# Mutating a minibinder against a phage gp6-like head-tail connector protein

The target is a phage gp6-like head-tail connector protein from Alphaproteobacteria.

Target sequence: MILTEVSAPSREAMPIRAFGEHLRLGSGFADDGSQDAILELYLRSAMAAIEARISRALLARSFVVAVSDWRSDACQPLPLAPVRSVESVALLTGEEDRAEVAPESWSLMRDDARPRLVGRFGRNLPRIPRGGRAEIRFVAGYGAAWGDVPADLRQAVFLLAAHFHENRGEGALSGRMIPFGVLMLIEAYRAIRIGRGAA

Starting binder sequence: MIFFDEIRSFEEFARELEEFLENAERFGAEDAFVLLNDEDDELFLKYFNLNSPEFEEELEEFLEEIKEDFEKSERKKKQ

Here is the predicted structure of the unmutated complex.
Amino acid sequence: MILTEVSAPSREAMPIRAFGEHLRLGSGFADDGSQDAILELYLRSAMAAIEARISRALLARSFVVAVSDWRSDACQPLPLAPVRSVESVALLTGEEDRAEVAPESWSLMRDDARPRLVGRFGRNLPRIPRGGRAEIRFVAGYGAAWGDVPADLRQAVFLLAAHFHENRGEGALSGRMIPFGVLMLIEAYRAIRIGRGAA
Amino acid sequence: MIFFDEIRSFEEFARELEEFLENAERFGAEDAFVLLNDEDDELFLKYFNLNSPEFEEELEEFLEEIKEDFEKSERKKKQ
């Protein structure tokens, strides 16, 4: 499974000034706007890490997920929650020939934690070509504005971004660890992965 | 960003990552985030500055590191 963001959230949706205030209160950081680009980078890095960890999109935007096989004949779980809409489904051959699936043949089964693409009227999803893949384009996220993100997830983003800021000379933007204090805030949002092959 | 989960081969990973980075550059992105889950469900974040003069070298080093990880995993399965 490969999940790709179609486009990043706009700069205007990024809470740069609120994050700068968070740093000022915690570290004496002076926010004169000259560091907005690096603060934005810390925020985007923190959001990407948290979103991947808990399988949630924070700010609403389009994604594409590519799968080589359906999870079951009639059902494909989507890799992020909450899903707002499914925009399109396509089947691609190993030669990259693309065929759009008629929207009338599939639907979104909404669920706050386990959104799924399903075959309409109890039918199976269309067969994925041998050696090919399916691509599902969908919108996921709590909303377009920072205030739409749950408060504990907003705090987790600021704590992780502040961690990157404090460790910037150590290559903090790459690595395997999310600090324990951040993990404690996001734990309840993590989807239960009951066998990745289970329907 | 791009997120890889349950990747079956290094060749698939490398192809998809290179296509993603080429598209990101074509659309004017300055930053790319690559996220991977390993076999133990541990998350790894890799950041690329697409405007860095070291970008191509950093990508090459990253791909070699991941290739070695796949090769180690394959030897372990054969033992």

All structures and outcomes here are computed rather than measured, with each effect judged at the predicted interface.

## Trial 1: asparagine 37 to arginine

Binder Asn37, in the second strand, only grazes target Arg193 and Arg196. In the model, does arginine here tighten or loosen the complex relative to the parent (the best design so far, here the starting one)?

Prediction: Neither; modelled binding is about the same, and the parent stays. Arg37 hydrogen-bonds to the backbone of target Ala52 but brings its positive charge near target Arg193, so attraction and repulsion may cancel.

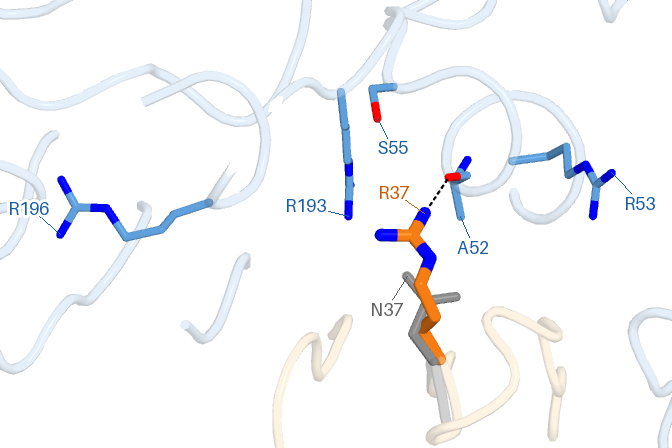
Asparagine 37 to arginine, with the old side chain gray, the new one orange, and target Ala52, Arg53, Ser55, Arg193 and Arg196 blue. Each close-up shows one of several predicted models, with close polar atoms joined by dashes; the text counts only contacts that most of the models share.

## Trial 2: phenylalanine 3 to leucine

Binder Phe3, in the first strand, pairs its backbone with target Leu3 and rests against that residue and Ala52. Does the leucine variant gain or lose predicted affinity?

Prediction: It gains affinity and becomes the parent. Leucine keeps the same contacts, so they do not explain the gain. A smaller, more flexible hydrophobic side chain may simply fit more comfortably.

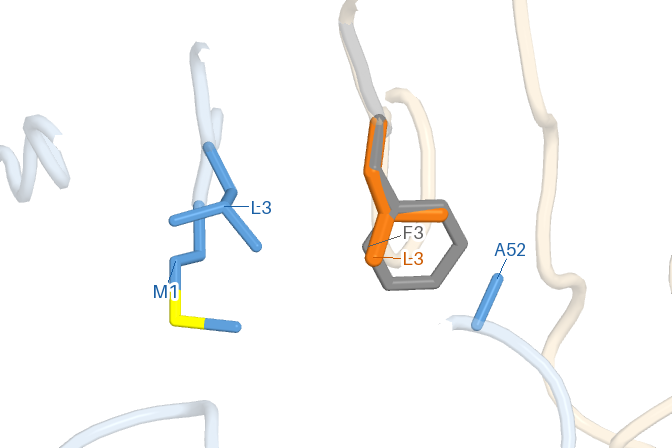
Phenylalanine 3 to leucine, beside target Met1, Leu3 and Ala52.

## Trial 3: isoleucine 2 to arginine

Binder Ile2, also in the first strand, lies against target Ile2. In what direction, if any, does arginine move predicted binding?

Prediction: Sharply downward, and the mutation is dropped. The model cannot place this variant reliably, so its contacts are unknown. A long, charged side chain probably makes a poor partner for the target's nonpolar isoleucine.

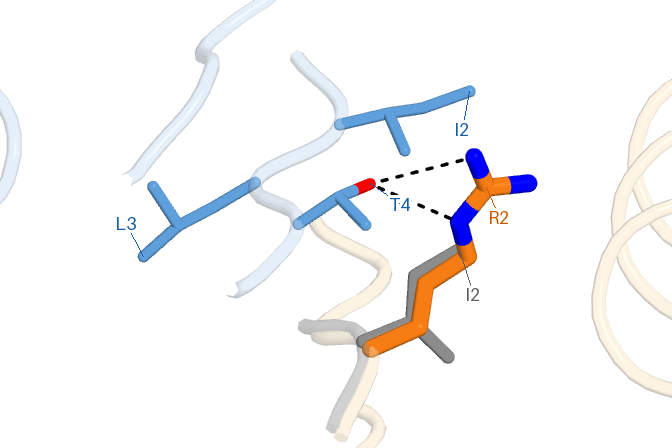
Isoleucine 2 to arginine, near target Ile2, Leu3 and Thr4.

## Trial 4: asparagine 37 to arginine, with Leu3 present

In the parent carrying Leu3, binder Asn37 has no consistent contact with the target. Is the arginine variant expected to bind more tightly than this parent?

Prediction: Yes, and Arg37 is carried forward. It again hydrogen-bonds to the backbone of target Ala52, and now also lies against target Arg193 despite their like charges. Binder Glu6 gains a salt bridge to target Arg196. These additions may explain the difference from trial 1, suggesting that a mutation's value can depend on the surrounding sequence.

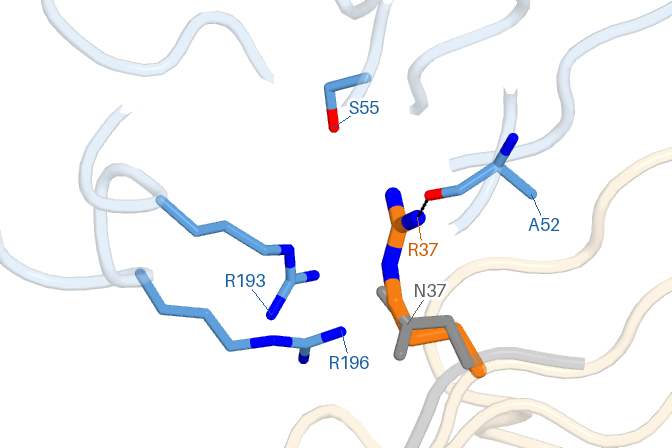
Asparagine 37 to arginine, with target Ala52, Ser55, Arg193 and Arg196.

## Trial 5: leucine 3 to isoleucine

Binder Leu3 meets target Leu3 through both backbone and side chain. Does isoleucine tighten or loosen the modelled complex?

Prediction: It loosens the complex, so leucine stays. Ile3 keeps both interactions and even touches target Ala52, leaving the loss unexplained by contacts. Since leucine also outdoes phenylalanine, shape seems to matter here beyond hydrophobicity alone.

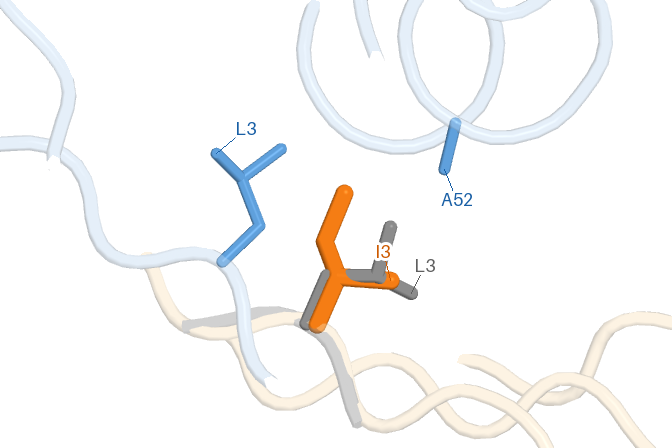
Leucine 3 to isoleucine, next to target Leu3 and Ala52.

## Trial 6: arginine 37 to valine

Binder Arg37 hydrogen-bonds to the backbone of target Ala52 and leans on target Arg193. With valine instead, is affinity predicted to rise or fall?

Prediction: It falls, and arginine is retained. Val37 only brushes target Arg193 and has no side-chain donor for the hydrogen bond. Losing that bond and arginine's reach probably costs more than relieving the charge repulsion saves.

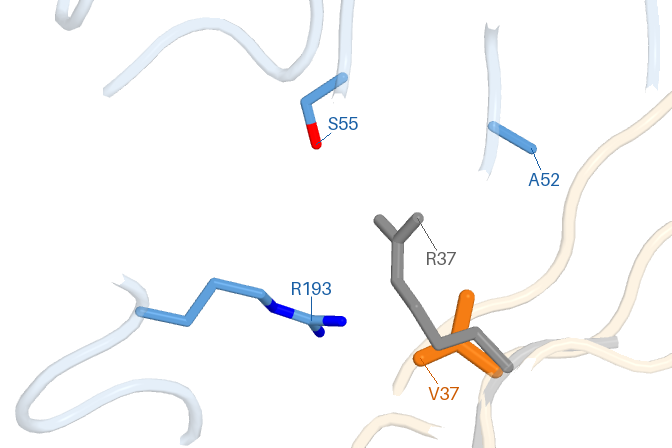
Arginine 37 to valine, with target Ala52, Ser55 and Arg193.

## Trial 7: arginine 8 to tyrosine

Binder Arg8 sits in a loop, in marginal contact with target Asp69. Which way, if at all, does tyrosine shift computed binding?

Prediction: Downward; the parent is kept. Tyr8 finds no lasting partner. Binder Glu6 loses its salt bridge to target Arg196, although binder Asp38 gains one to target Arg176. The cost may come from rearranging the loop or giving up a weak attraction to the target's aspartate.

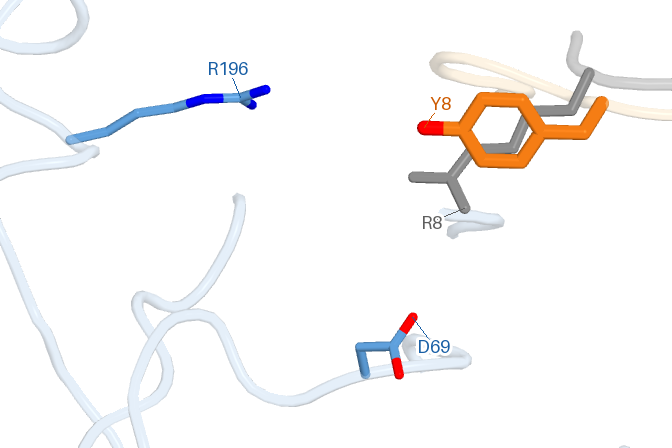
Arginine 8 to tyrosine, with target Asp69 and Arg196.

## Trial 8: leucine 35 to isoleucine

Binder Leu35, in the second strand, covers Ala48 and Ala52 on a target helix. Does the isoleucine variant bind more tightly in the model?

Prediction: No; binding is essentially unchanged, and leucine stays. Ile35 covers the same alanines, so this patch seems to accept either shape. Binder Glu6 again loses its bridge to target Arg196, suggesting that this bridge alone does not decide an outcome.

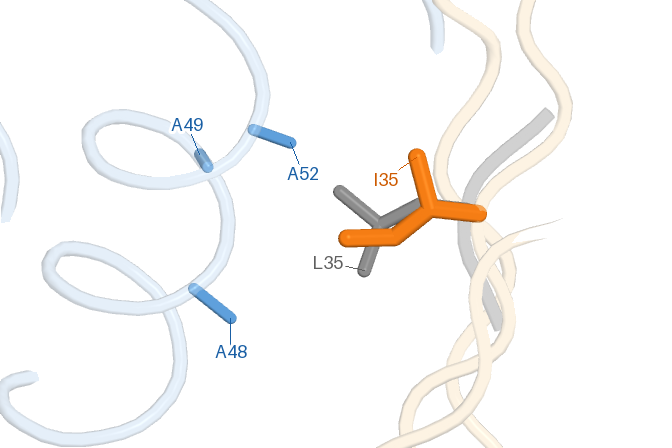
Leucine 35 to isoleucine, against target Ala48, Ala49 and Ala52.

## Trial 9: aspartate 41 to phenylalanine

Binder Asp41, in the third strand, forms salt bridges with target Arg190 and Arg193. Does phenylalanine make the computed complex tighter or looser?

Prediction: Much looser, and the mutation is rejected. No dependable binding arrangement emerges. The likely cause is that a bulky, neutral ring cannot replace a carboxylate that balances two positive charges.

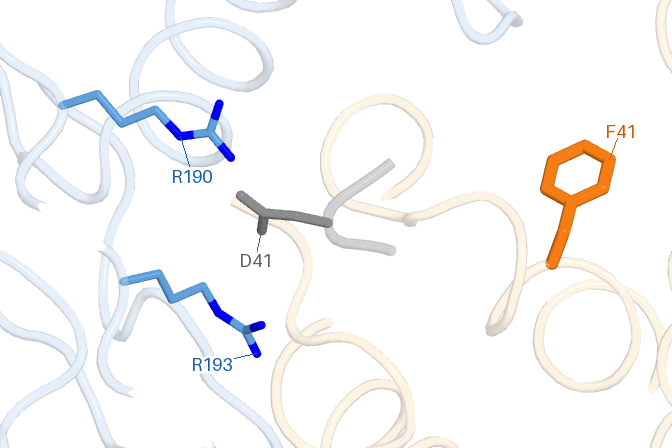
Aspartate 41 to phenylalanine, overlaid on the parent's pose beside target Arg190 and Arg193.

## Trial 10: leucine 45 to glutamine

Binder Leu45, in the third strand, makes a backbone hydrogen bond with target Gly175. Does the glutamine variant lose or gain modelled affinity?

Prediction: Neither, so the parent stands. Gln45 keeps that bond and adds one to the backbone of target Leu173, while binder Leu43 and Phe44 lose contact with target Arg53 and Gly175, respectively. The changes may offset one another, and leucine's side chain appears to contribute little here.

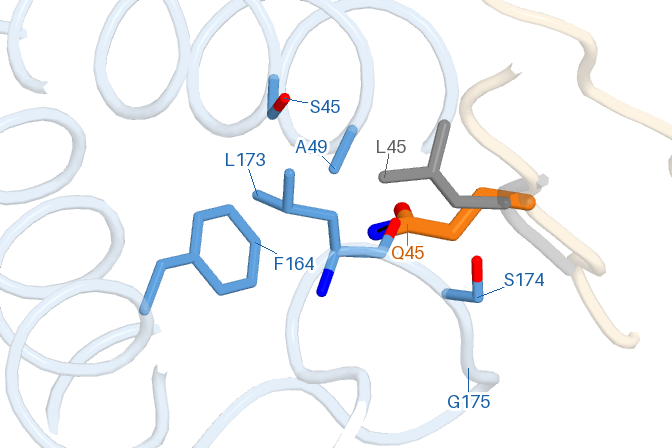
Leucine 45 to glutamine, among target Ser45, Ala49, Phe164, Leu173, Ser174 and Gly175.

## Trial 11: leucine 43 to aspartate

Binder Leu43, in the third strand, nestles against target Ala49, Ala52 and Arg53. In what direction, if any, does aspartate move predicted binding?

Prediction: Steeply downward, and leucine is kept. Asp43 forms a salt bridge with target Arg53, but the binder shifts and its Met1 loses its hydrogen bonds to target Glu5. One new charge pair apparently cannot make up for removing hydrophobic cover from the alanines.

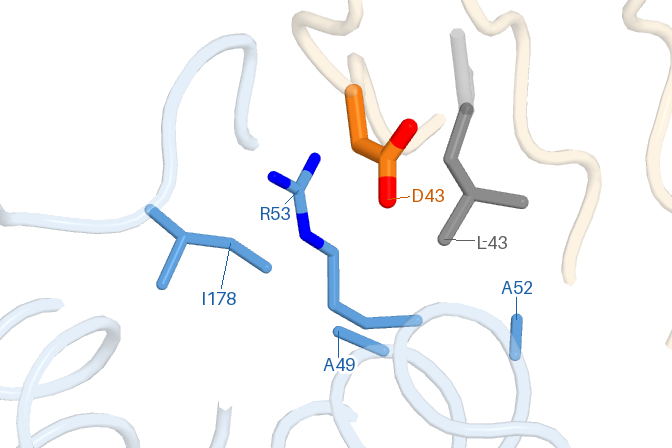
Leucine 43 to aspartate, with target Ala49, Ala52, Arg53 and Ile178.

## Trial 12: aspartate 5 to asparagine

Binder Asp5, in the first strand, touches target Met1, pairs with its backbone and forms a salt bridge with target Arg193. Is the asparagine variant predicted to bind more tightly than the parent?

Prediction: No; binding is weaker, and aspartate stays. Asn5 preserves the contacts with target Met1, but the salt bridge disappears and binder Arg37 no longer rests on target Arg193. The two side chains are similar in size, which points to charge as the cause.

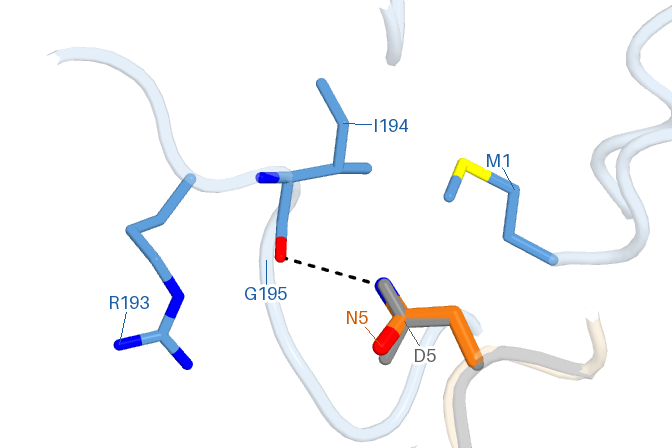
Aspartate 5 to asparagine, near target Met1, Arg193, Ile194 and Gly195.

## Trial 13: methionine 1 to serine

Binder Met1 hydrogen-bonds through its backbone to target Glu5 and lies against that residue and Ala48. In the model, does serine tighten or loosen the complex?

Prediction: It loosens the complex and is not kept. Ser1 retains the hydrogen bonds but loses the packing, and binder Glu6 parts from target Arg196. Methionine's long, nonpolar side chain probably supplies contact that serine is too short to make.

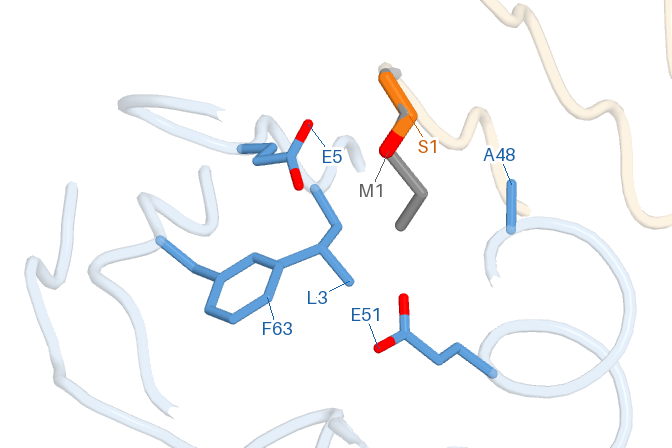
Methionine 1 to serine, with target Leu3, Glu5, Ala48, Glu51 and Phe63.

## Trial 14: arginine 37 to glutamine

Binder Arg37 still reaches the backbone of target Ala52 while lying alongside target Arg193. Does glutamine bring a gain or a loss in expected affinity?

Prediction: A large loss, so arginine remains. Gln37 hydrogen-bonds to target Arg193 but, like asparagine and valine, misses Ala52. That backbone bond may be what favors arginine in this parent, though the contacts do not explain why glutamine fares worse than valine.

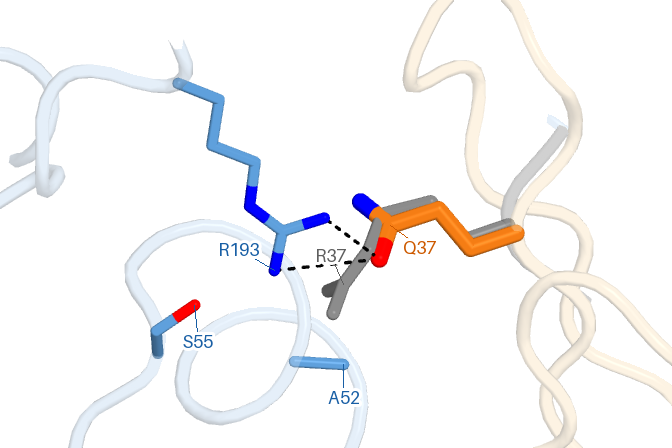
Arginine 37 to glutamine, with target Ala52, Ser55 and Arg193.

## Trial 15: leucine 45 to tryptophan

Binder Leu45 holds target Gly175 by a backbone hydrogen bond, with no steady side-chain contact. Which way, if at all, does tryptophan move modelled binding?

Prediction: Upward, and this variant becomes the parent. Trp45 keeps the bond and touches target Ala49, Phe164 and the loop from Ser174 to Ile178. Its broad ring seems to fill a largely hydrophobic hollow that leucine and glutamine leave underused. Binder Asp31 and Phe33 lose contact with target Leu41, apparently an affordable trade.

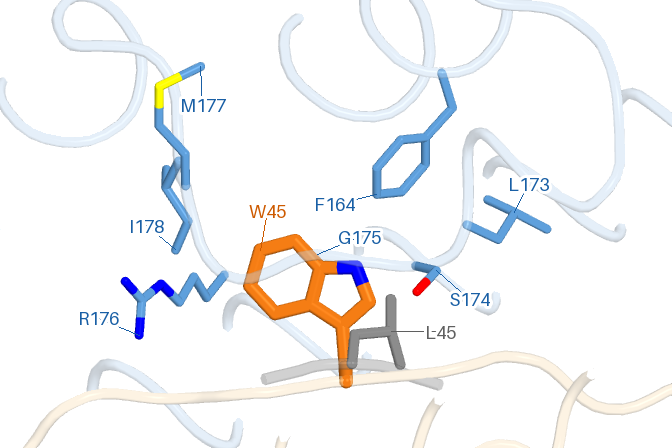
Leucine 45 to tryptophan, among target Phe164 and the stretch from Leu173 to Ile178.

## Trial 16: alanine 29 to lysine

Binder Ala29 sits in a loop with no regular target partner. Does the lysine variant bind more tightly in the model?

Prediction: No; binding is about the same, and alanine stays. Lys29 also makes no sustained contact, probably because this position lies outside the interface.

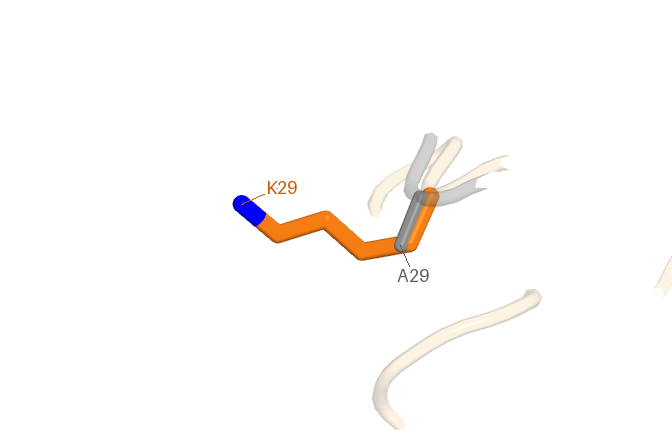
Alanine 29 to lysine, with no target residue near enough to draw.

## Trial 17: lysine 46 to arginine

Binder Lys46, in the third strand, rests against target Ser174. Does arginine tighten or loosen the predicted complex?

Prediction: Neither, and lysine is retained. Arg46 makes the same contact, so the two long, positive side chains appear interchangeable here.

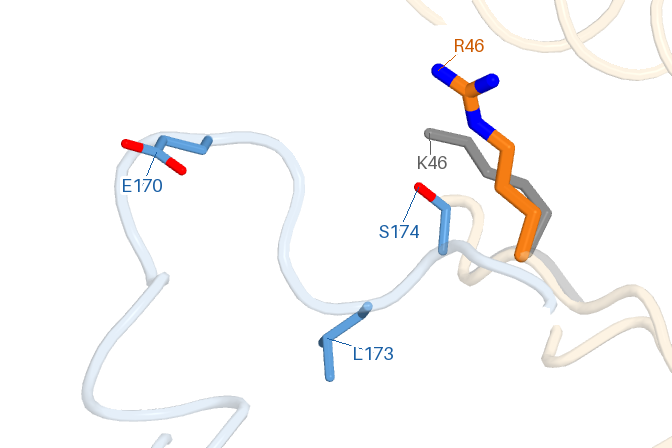
Lysine 46 to arginine, near target Glu170, Leu173 and Ser174.

## Trial 18: isoleucine 7 to phenylalanine

Binder Ile7, in a loop, just skims target Met1 and Ile2. Does the phenylalanine variant gain or lose computed affinity?

Prediction: Neither, so the parent is unchanged. Phe7 settles against target Ile2, but binder Ile2 and Phe4 already touch that residue, so further cover may add little.

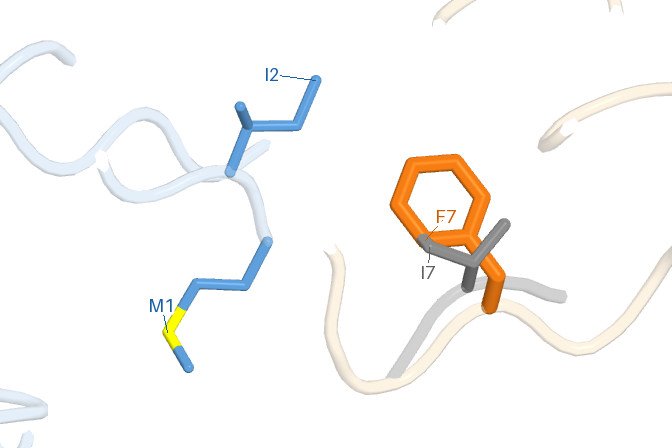
Isoleucine 7 to phenylalanine, beside target Met1 and Ile2.

## The final design

The best design comes from trial 15 and carries three mutations: phenylalanine 3 to leucine, asparagine 37 to arginine and leucine 45 to tryptophan. It is predicted to bind far better than the starting design, with a confidently modelled interface.

Final binder sequence: MILFDEIRSFEEFARELEEFLENAERFGAEDAFVLLRDEDDELFWKYFNLNSPEFEEELEEFLEEIKEDFEKSERKKKQ

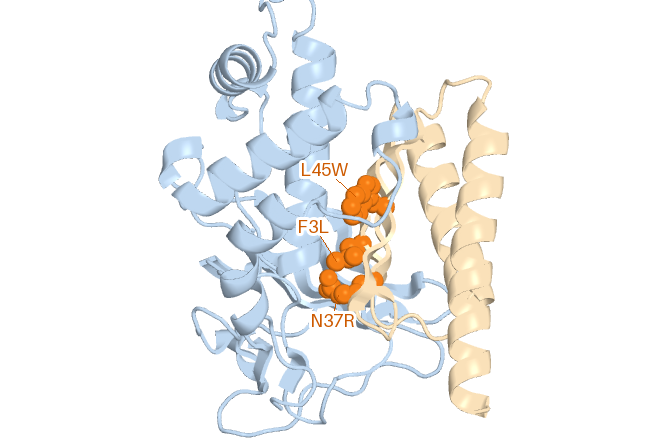
The final complex, with the target pale blue, the binder pale orange and the mutated side chains as orange spheres.

## What this target wants from a binder

The predictions favor a binder strand that pairs with the target's N-terminal strand, through backbone bonds from binder positions 1, 3 and 5. Its side chains matter too: long, nonpolar methionine at 1, hydrophobic isoleucine at 2, and leucine rather than phenylalanine or isoleucine at 3.

Across the target's helical alanines and nearby loop, they favor hydrophobic cover. Leucine suits binder position 43, and a large tryptophan at 45 reaches target Phe164 and Ser174 to Ile178 while keeping the backbone bond to Gly175.

Near target Arg190 and Arg193, they favor aspartates at binder positions 41 and 5, although the latter's salt bridge is absent from the final model. With binder Leu3 present, they also favor arginine at 37, which reaches the backbone of target Ala52 despite the nearby positive charge.

The substitutions tried at binder positions 7, 29, 35 and 46 make little predicted difference. The predictions argue against putting charge at 2 or 43, removing it at 5 or 41, shortening the side chain at 1 or 37, and replacing arginine with tyrosine at 8.